# Side-chain changes in a minibinder directed at glutathione peroxidase

The target was a glutathione peroxidase, or a domain of one: MPTLPPLKVKRADGSQMDLAECRGKLLLLVNTASECGYTRQYAGLQELHEMFGPDRLVVLAFPCNQFGNQEPGSEAEIAAFCESRFAIRFPLMAKVDVNGPDADPLWRWLTLADSEWPQPVKWNFTKFLLDRQGRLVKRYEPVVEPWEIAEDIRALLPAR

The starting design was a 63-residue minibinder: VGRELLDDPEFRSAFDREFGMRLAESPELARKYFGQGPSFDAAVEAYLETPEGQALYDELAAR

Structure prediction before any mutation:
Amino acid sequence: MPTLPPLKVKRADGSQMDLAECRGKLLLLVNTASECGYTRQYAGLQELHEMFGPDRLVVLAFPCNQFGNQEPGSEAEIAAFCESRFAIRFPLMAKVDVNGPDADPLWRWLTLADSEWPQPVKWNFTKFLLDRQGRLVKRYEPVVEPWEIAEDIRALLPAR
Amino acid sequence: VGRELLDDPEFRSAFDREFGMRLAESPELARKYFGQGPSFDAAVEAYLETPEGQALYDELAAR
Repeated sequence: MPTLPPLKVKRADGSQMDLAECRGKLLLLVNTASECGYTRQYAGLQELHEMFGPDRLVVLAFPCNQFGNQEPGSEAEIAAFCESRFAIRFPLMAKVDVNGPDADPLWRWLTLADSEWPQPVKWNFTKFLLDRQGRLVKRYEPVVEPWEIAEDIRALLPAR
Repeated sequence: VGRELLDDPEFRSAFDREFGMRLAESPELARKYFGQGPSFDAAVEAYLETPEGQALYDELAAR
């Protein structure tokens, strides 16, 4: 499996995050939306952050408006929503495209990393789990609840 | 037959939104359609072959 290349991602406030800062930790990368039937999953994502983070797991939410136009708001509106409805404490990123010619470089890499052919993101709340070396371990379709991922996270963490 | 409105971006977005909400409400439906084919477009095409999918199309077309 190829390793995550040197990439920076933009936070909702416009500041940059160097993904090298996450070295030695698991990464759970999720494309998100505020007006989706799966938006309730923010609560479970926060629970994973509380259970494992930030020392062992970093959860990153990437708002995306490409599926059903379910994330129309500005970064400020999205951040306010996440804080008020779900008390999110993991990083919220700037809005990105995950598919197509303008896809964010991270998301372009994710959709190509484990396939000879591109497998685009299918809908809101698709998740990608990377191990402590930055290798893509697993992709989860939207139906998979965050609590179902906790076992896979535990399996990738050091014993004891 | 009669799927021309999917070429209208506003209609397509409305269809996708309603179908997506149905998927979010039914894990069984979601496993079927997110597990089939390489894309969401493929899921939409498969759903339109069902009476439920055609009924959704017809309902939105009547608006």

The site consisted mostly of target loops, carrying Gly37, Gly68 to Gln70, Gln119, Pro120, Lys122, Trp123 and Glu141 to Val143, with Tyr38 and Arg40 contributed by helical structure. The binder met it with three helices and a connecting loop. Each step altered the binder and was compared with the incumbent, the best design up to that point. All structures and shifts in binding described here were calculated, and none was measured.

## The surface around Lys122 and Trp123

The first step, F40M, left predicted affinity essentially unchanged. In binder helix 3, Phe40 had rested against the target's Lys122 and Trp123, whereas methionine reached only Trp123. A flexible nonpolar chain apparently sufficed, but the starting design remained the incumbent.

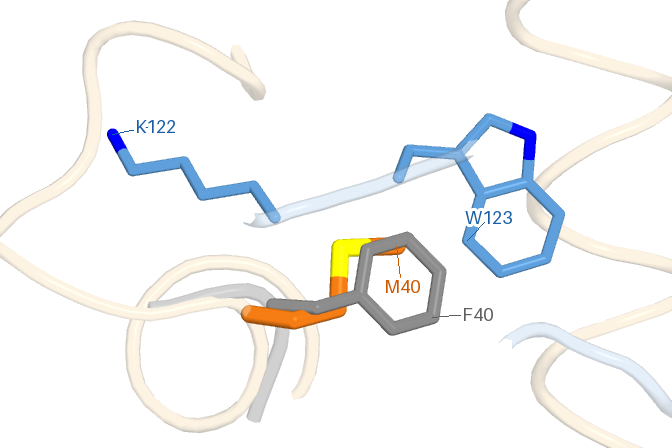
F40M beside target Lys122 and Trp123, with the old side chain gray, the new one orange and target residues blue. The close-ups each come from a single predicted structure, whose polar contacts are dashed; the text follows the consensus of the predictions, so the two can differ.

F34L/S39N likewise made little difference to computed binding and was not retained. Phe34, in helix 2, had touched target Tyr38, Trp123, Glu141 and Pro142. Leucine kept Trp123, Pro142 and the hydrogen bond from its backbone to Lys122, suggesting that the ring was dispensable. Loop residue 39 only grazed target Pro120 and Lys122 in either form.

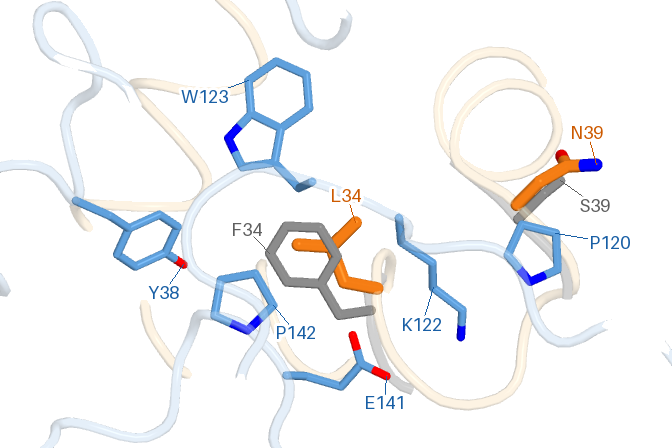
F34L/S39N with target Tyr38, Pro120, Lys122, Trp123, Glu141 and Pro142.

F34Y was strongly disfavored by the calculation, which could no longer place the binder reliably. Since tyrosine differs from phenylalanine only by a hydroxyl, this largely nonpolar patch may have lacked room or a hydrogen-bonding partner for that group.

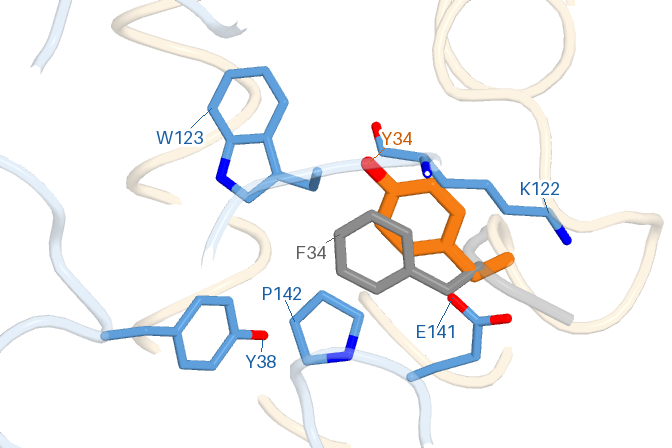
F34Y laid onto the earlier pose, with target Tyr38, Lys122, Trp123, Glu141 and Pro142.

## The helices facing Tyr38 and Val143

With L23V, predicted affinity fell sharply and the binding geometry became uncertain. Leu23, in helix 1, had bonded to target Tyr38 through its backbone, so its contacts did not explain the loss. Valine's branching close to the main chain may have disturbed the helix.

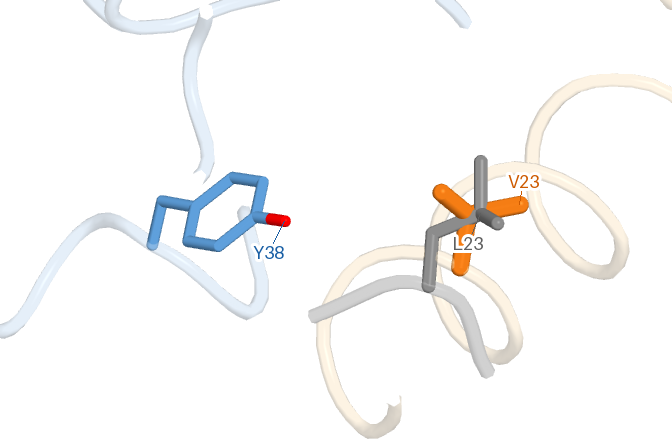
L23V beside target Tyr38.

A30M/R31I was predicted to bind much worse, again without a dependable pose. Both original helix 2 residues had leaned on target Val143. Methionine may have crowded it, or isoleucine may have replaced arginine's long chain poorly; the two effects could not be separated.

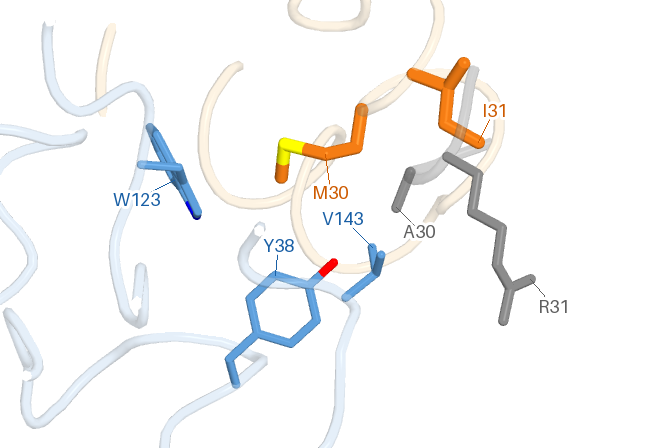
A30M/R31I with target Tyr38, Trp123 and Val143.

Computed binding also went down steeply with F34P/S39G, and no trustworthy complex emerged. Proline would be expected to distort helix 2 where its backbone bonded to target Lys122, while glycine could have loosened the following loop.

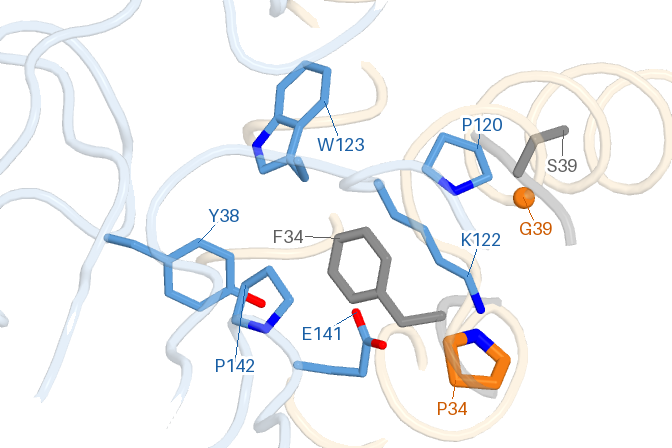
F34P/S39G laid onto the earlier pose, with target Tyr38, Pro120, Lys122, Trp123, Glu141 and Pro142.

G20V/A24D was predicted to impair binding severely and left the binder's placement unresolved. In helix 1, Gly20 had skimmed target Trp123, and Ala24 had fitted against target Gly37 and Tyr38. Added bulk at either position, or a partly buried charge at 24, could have obstructed this close approach.

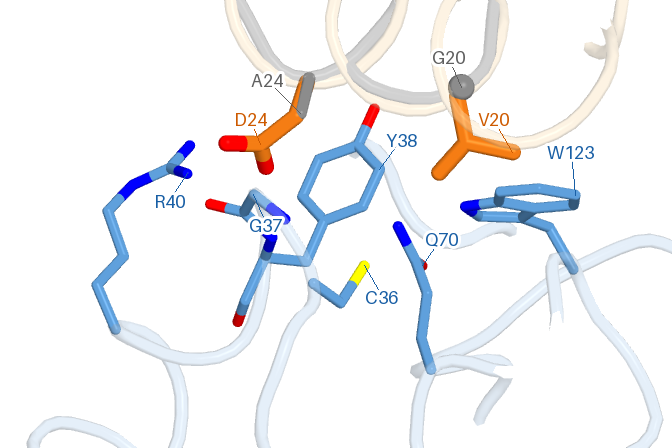
G20V/A24D laid onto the earlier pose, with target Cys36, Gly37, Tyr38, Arg40, Gln70 and Trp123.

## Helix 2 and the adjoining loop

F34L/G35D raised predicted affinity and became the incumbent. Leu34 lay against target Lys122, Trp123 and Pro142. Binder Gly35 had made no lasting contact, but Asp35 formed a backbone hydrogen bond to Lys122 and touched target Glu141, despite their like charges. Binder Pro27 also settled against target Val143. Because F34L had been neutral alongside S39N, aspartate was the likelier source of the gain, although it was never tested alone.

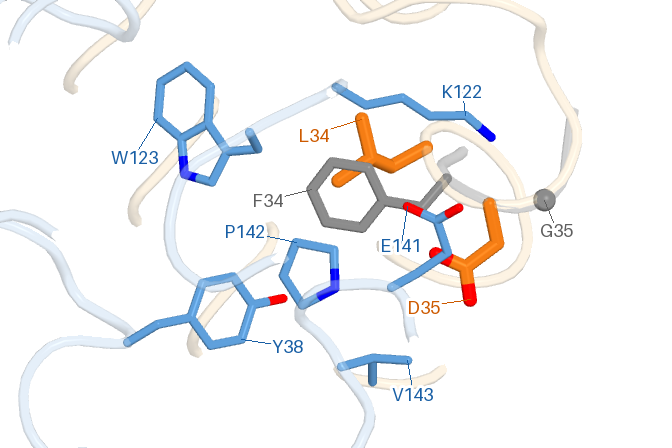
F34L/G35D with target Tyr38, Lys122, Trp123, Glu141, Pro142 and Val143.

G37A was favored by the calculation and was carried forward with both preceding changes. This binder loop residue made the same backbone hydrogen bond to target Lys122 before and after, so no new contact accounted for the gain. Alanine may have steadied the loop by restricting its backbone.

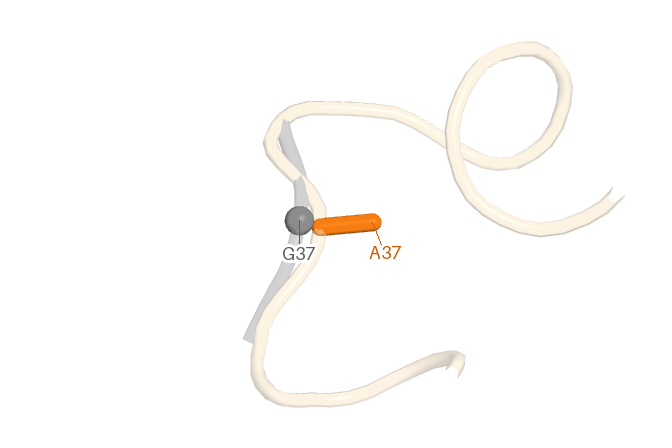
G37A, with no target residue near enough to be drawn.

R31Q brought a large fall in predicted affinity. Binder Arg31 had packed against target Val143, which glutamine scarcely reached. Arginine's long hydrocarbon stem probably supplied that packing, although its charge might also have mattered.

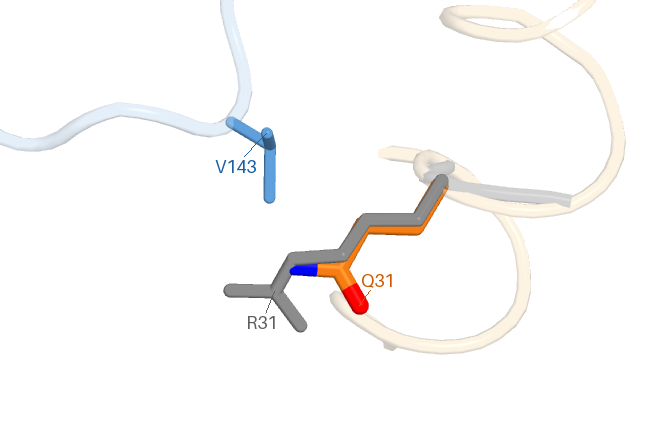
R31Q beside target Val143.

P27R/A37F was predicted to bind worse. Arg27, in helix 2, kept the contact with target Val143 and added a hydrogen bond to its backbone and a salt bridge to target Glu148. Phe37 retained its backbone bond to Lys122, but binder Asp35 lost its own, and Leu34 shifted from Lys122 toward Trp123. The new polar contacts apparently failed to offset this weaker hold on Lys122.

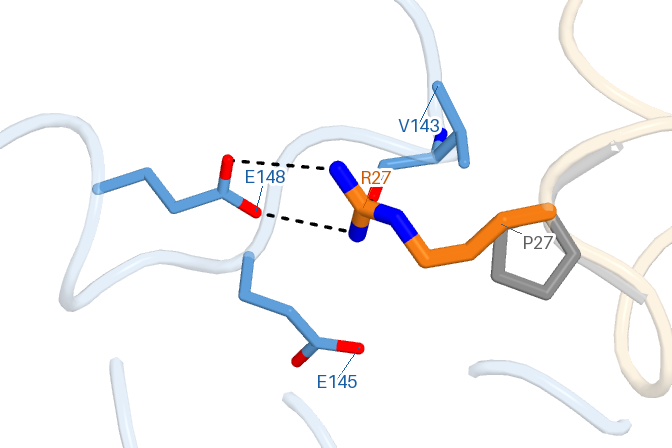
P27R with target Val143, Glu145 and Glu148.

The calculation heavily disfavored A37K/S39Q and found no convincing bound arrangement. Lysine would have introduced a positive charge in the loop that bonded to target Lys122, making repulsion plausible. A contribution from the longer residue at the peripheral position 39 could not be excluded.

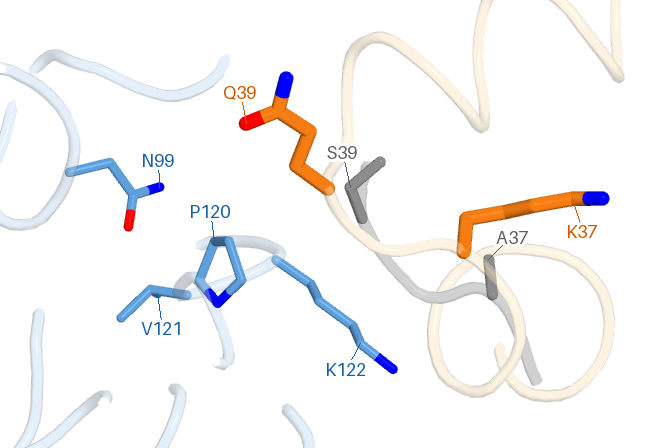
A37K/S39Q with target Asn99, Pro120, Val121 and Lys122.

With A30G/A37G, computed binding dropped substantially. Gly30 only brushed target Tyr38 and Val143, losing alanine's packing on the latter, while Gly37 kept its backbone bond but reversed the earlier favorable change. Binder Leu34 moved from Lys122 toward Tyr38 and Trp123, Asp35 lost its bond to Lys122, and Arg17 no longer packed on target Gly68. Both glycines may have made the binder less rigid.

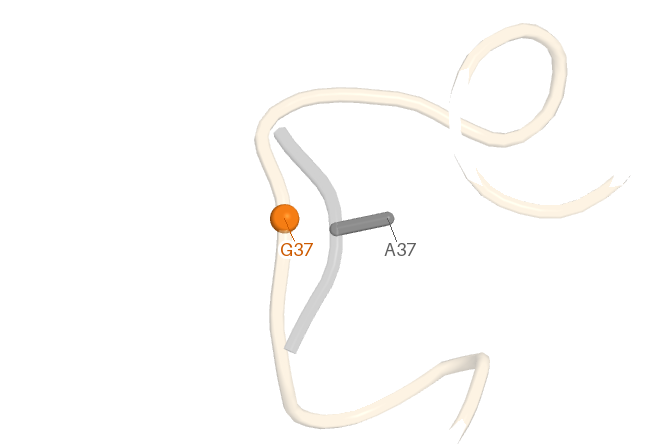
A37G, shown without target residues because none lay close enough.

## Helix 1 and the flanks of Lys122

A24V was predicted to weaken binding greatly. Valine still touched target Gly37 and Tyr38, but lacked the backbone hydrogen bond that Ala24 made to target Arg40 in the incumbent. Binder Met21 also lost target Gly37, and Leu23 lost its bond to Tyr38. The extra bulk seemed to have pushed helix 1 away, consistent with the result for G20V/A24D.

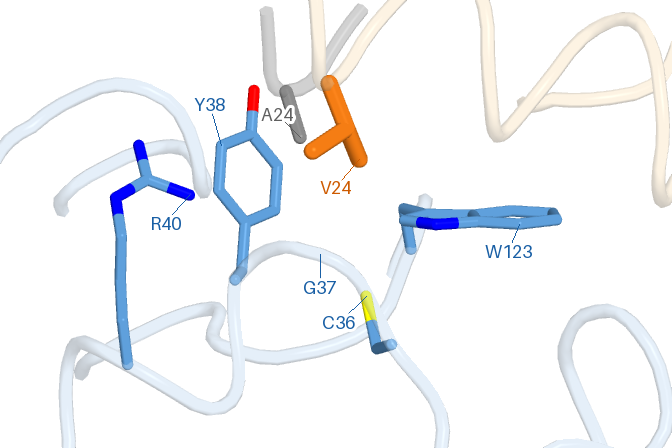
A24V with target Cys36, Gly37, Tyr38, Arg40 and Trp123.

Predicted affinity fell with R17K/D35E. Arg17, in helix 1, had hydrogen-bonded to the backbone of target Gly68 and lain against Gly68 and Gln70, whereas lysine hardly touched either. Binder Glu35 preserved the contacts with target Lys122 and Glu141 while easing the close approach of like charges. The contacts therefore pointed toward position 17, without isolating it.

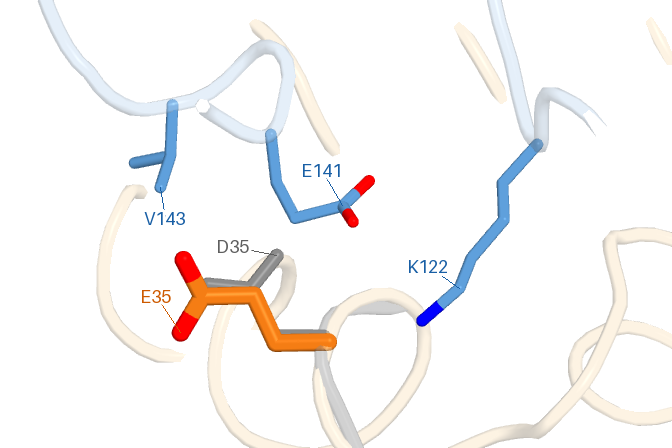
D35E with target Lys122, Glu141 and Val143.

F40E lowered computed binding. Glutamate still touched target Lys122 and Trp123 and additionally reached Phe67, while binder Leu34 gained contact with Trp123. Given the earlier tolerance of methionine, the likely cost was placing a carboxylate against aromatic surface, which the nearby lysine apparently did not repay.

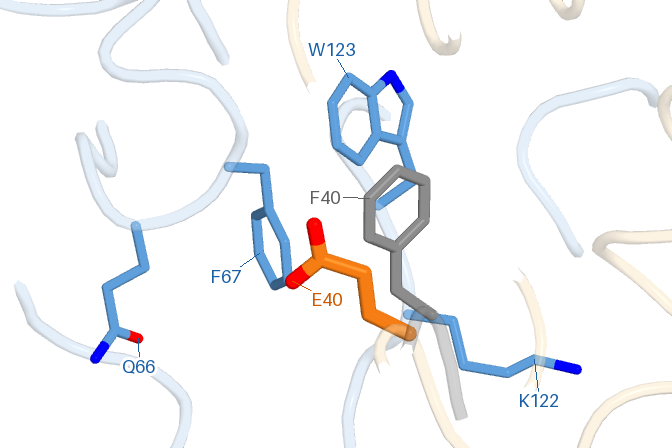
F40E with target Gln66, Phe67, Lys122 and Trp123.

D16E/D35N was also disfavored by the calculation. In helix 1, Asp16 had rested on target Trp123, but glutamate made only glancing contact, and binder Arg17 lost its packing on target Gln70. Asn35 maintained the contacts with Lys122 and Glu141. Removing its negative charge thus produced no net benefit in this pairing.

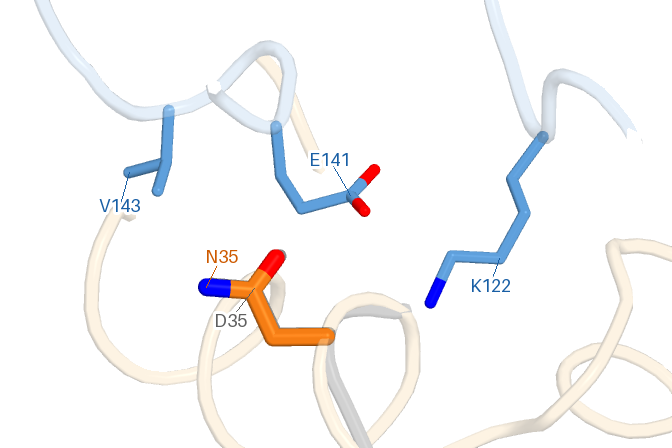
D35N with target Lys122, Glu141 and Val143.

R17Y/L23F was predicted to bind far worse. Tyr17 touched target Gln70 but gave up both the packing and the hydrogen bond at Gly68. Phe23 kept its backbone bond to target Tyr38 and gained packing on Tyr38 and Trp123, and binder Leu34 also met Trp123. These added nonpolar contacts did not rescue the pair.

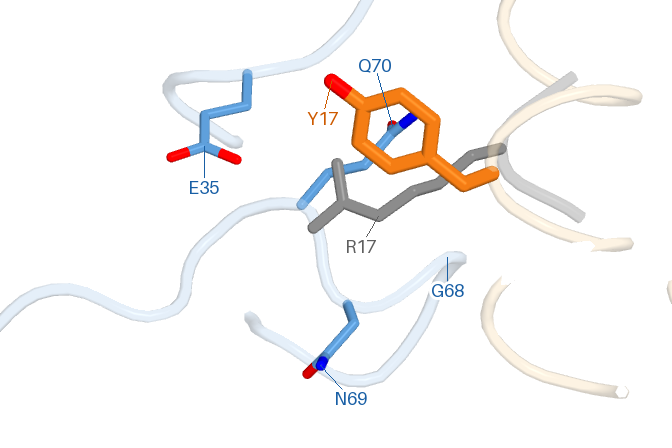
R17Y with target Glu35, Gly68, Asn69 and Gln70.

R17I on its own cut predicted affinity sharply. Isoleucine touched target Gly68 but could not hydrogen-bond to its backbone, and it lost Gln70. Together with the lysine and tyrosine variants, this suggested that the polar target loop needed both the reach and the hydrogen-bond donors of arginine.

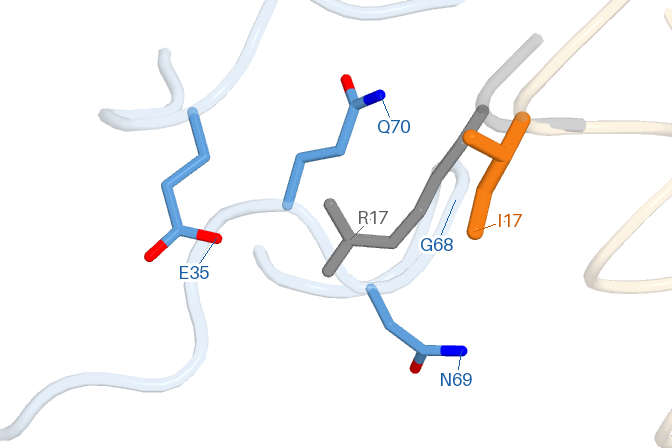
R17I with target Glu35, Gly68, Asn69 and Gln70.

## The interface as a whole

The best design carried F34L/G35D/G37A and was predicted to bind far better than the start, with a confidently modelled interface. Its sequence was: VGRELLDDPEFRSAFDREFGMRLAESPELARKYLDQAPSFDAAVEAYLETPEGQALYDELAAR

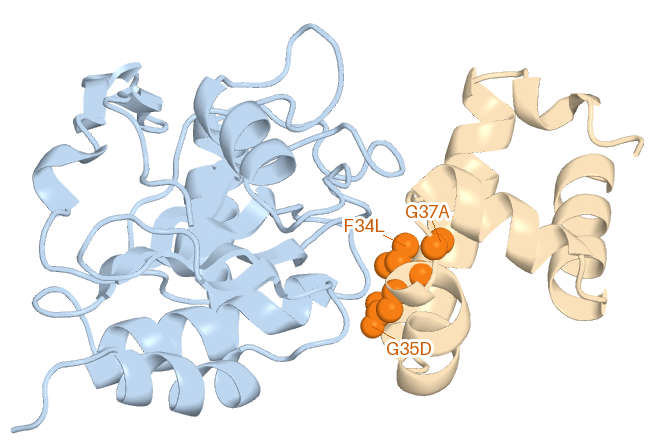
The final complex, with the target pale blue, the binder pale orange and side chains differing from the start as orange spheres.

The predictions favored a binder that held target Lys122 through the backbones of residues 34, 35 and 37, best achieved with leucine, aspartate and alanine. They favored nonpolar side chains at binder positions 34 and 40, near target Pro142 and Trp123. Along helix 1, the preferred residues were Arg17 for the target's Gly68 to Gln70 loop, and Leu23 with a small Ala24 beside target Tyr38. Binder Ala30 and the long Arg31 were best retained against target Val143.

The calculations argued against tyrosine at binder position 34, glutamate at 40, valine at 23 or 24, glutamine at 31 and every replacement tried for Arg17. Less certainly, because the changes came in pairs, they disfavored proline at 34, glycine or methionine at 30, and large residues at 37. Added contacts were not predicted to help when the hydrogen bonds to target Lys122 or Gly68 were lost along the way.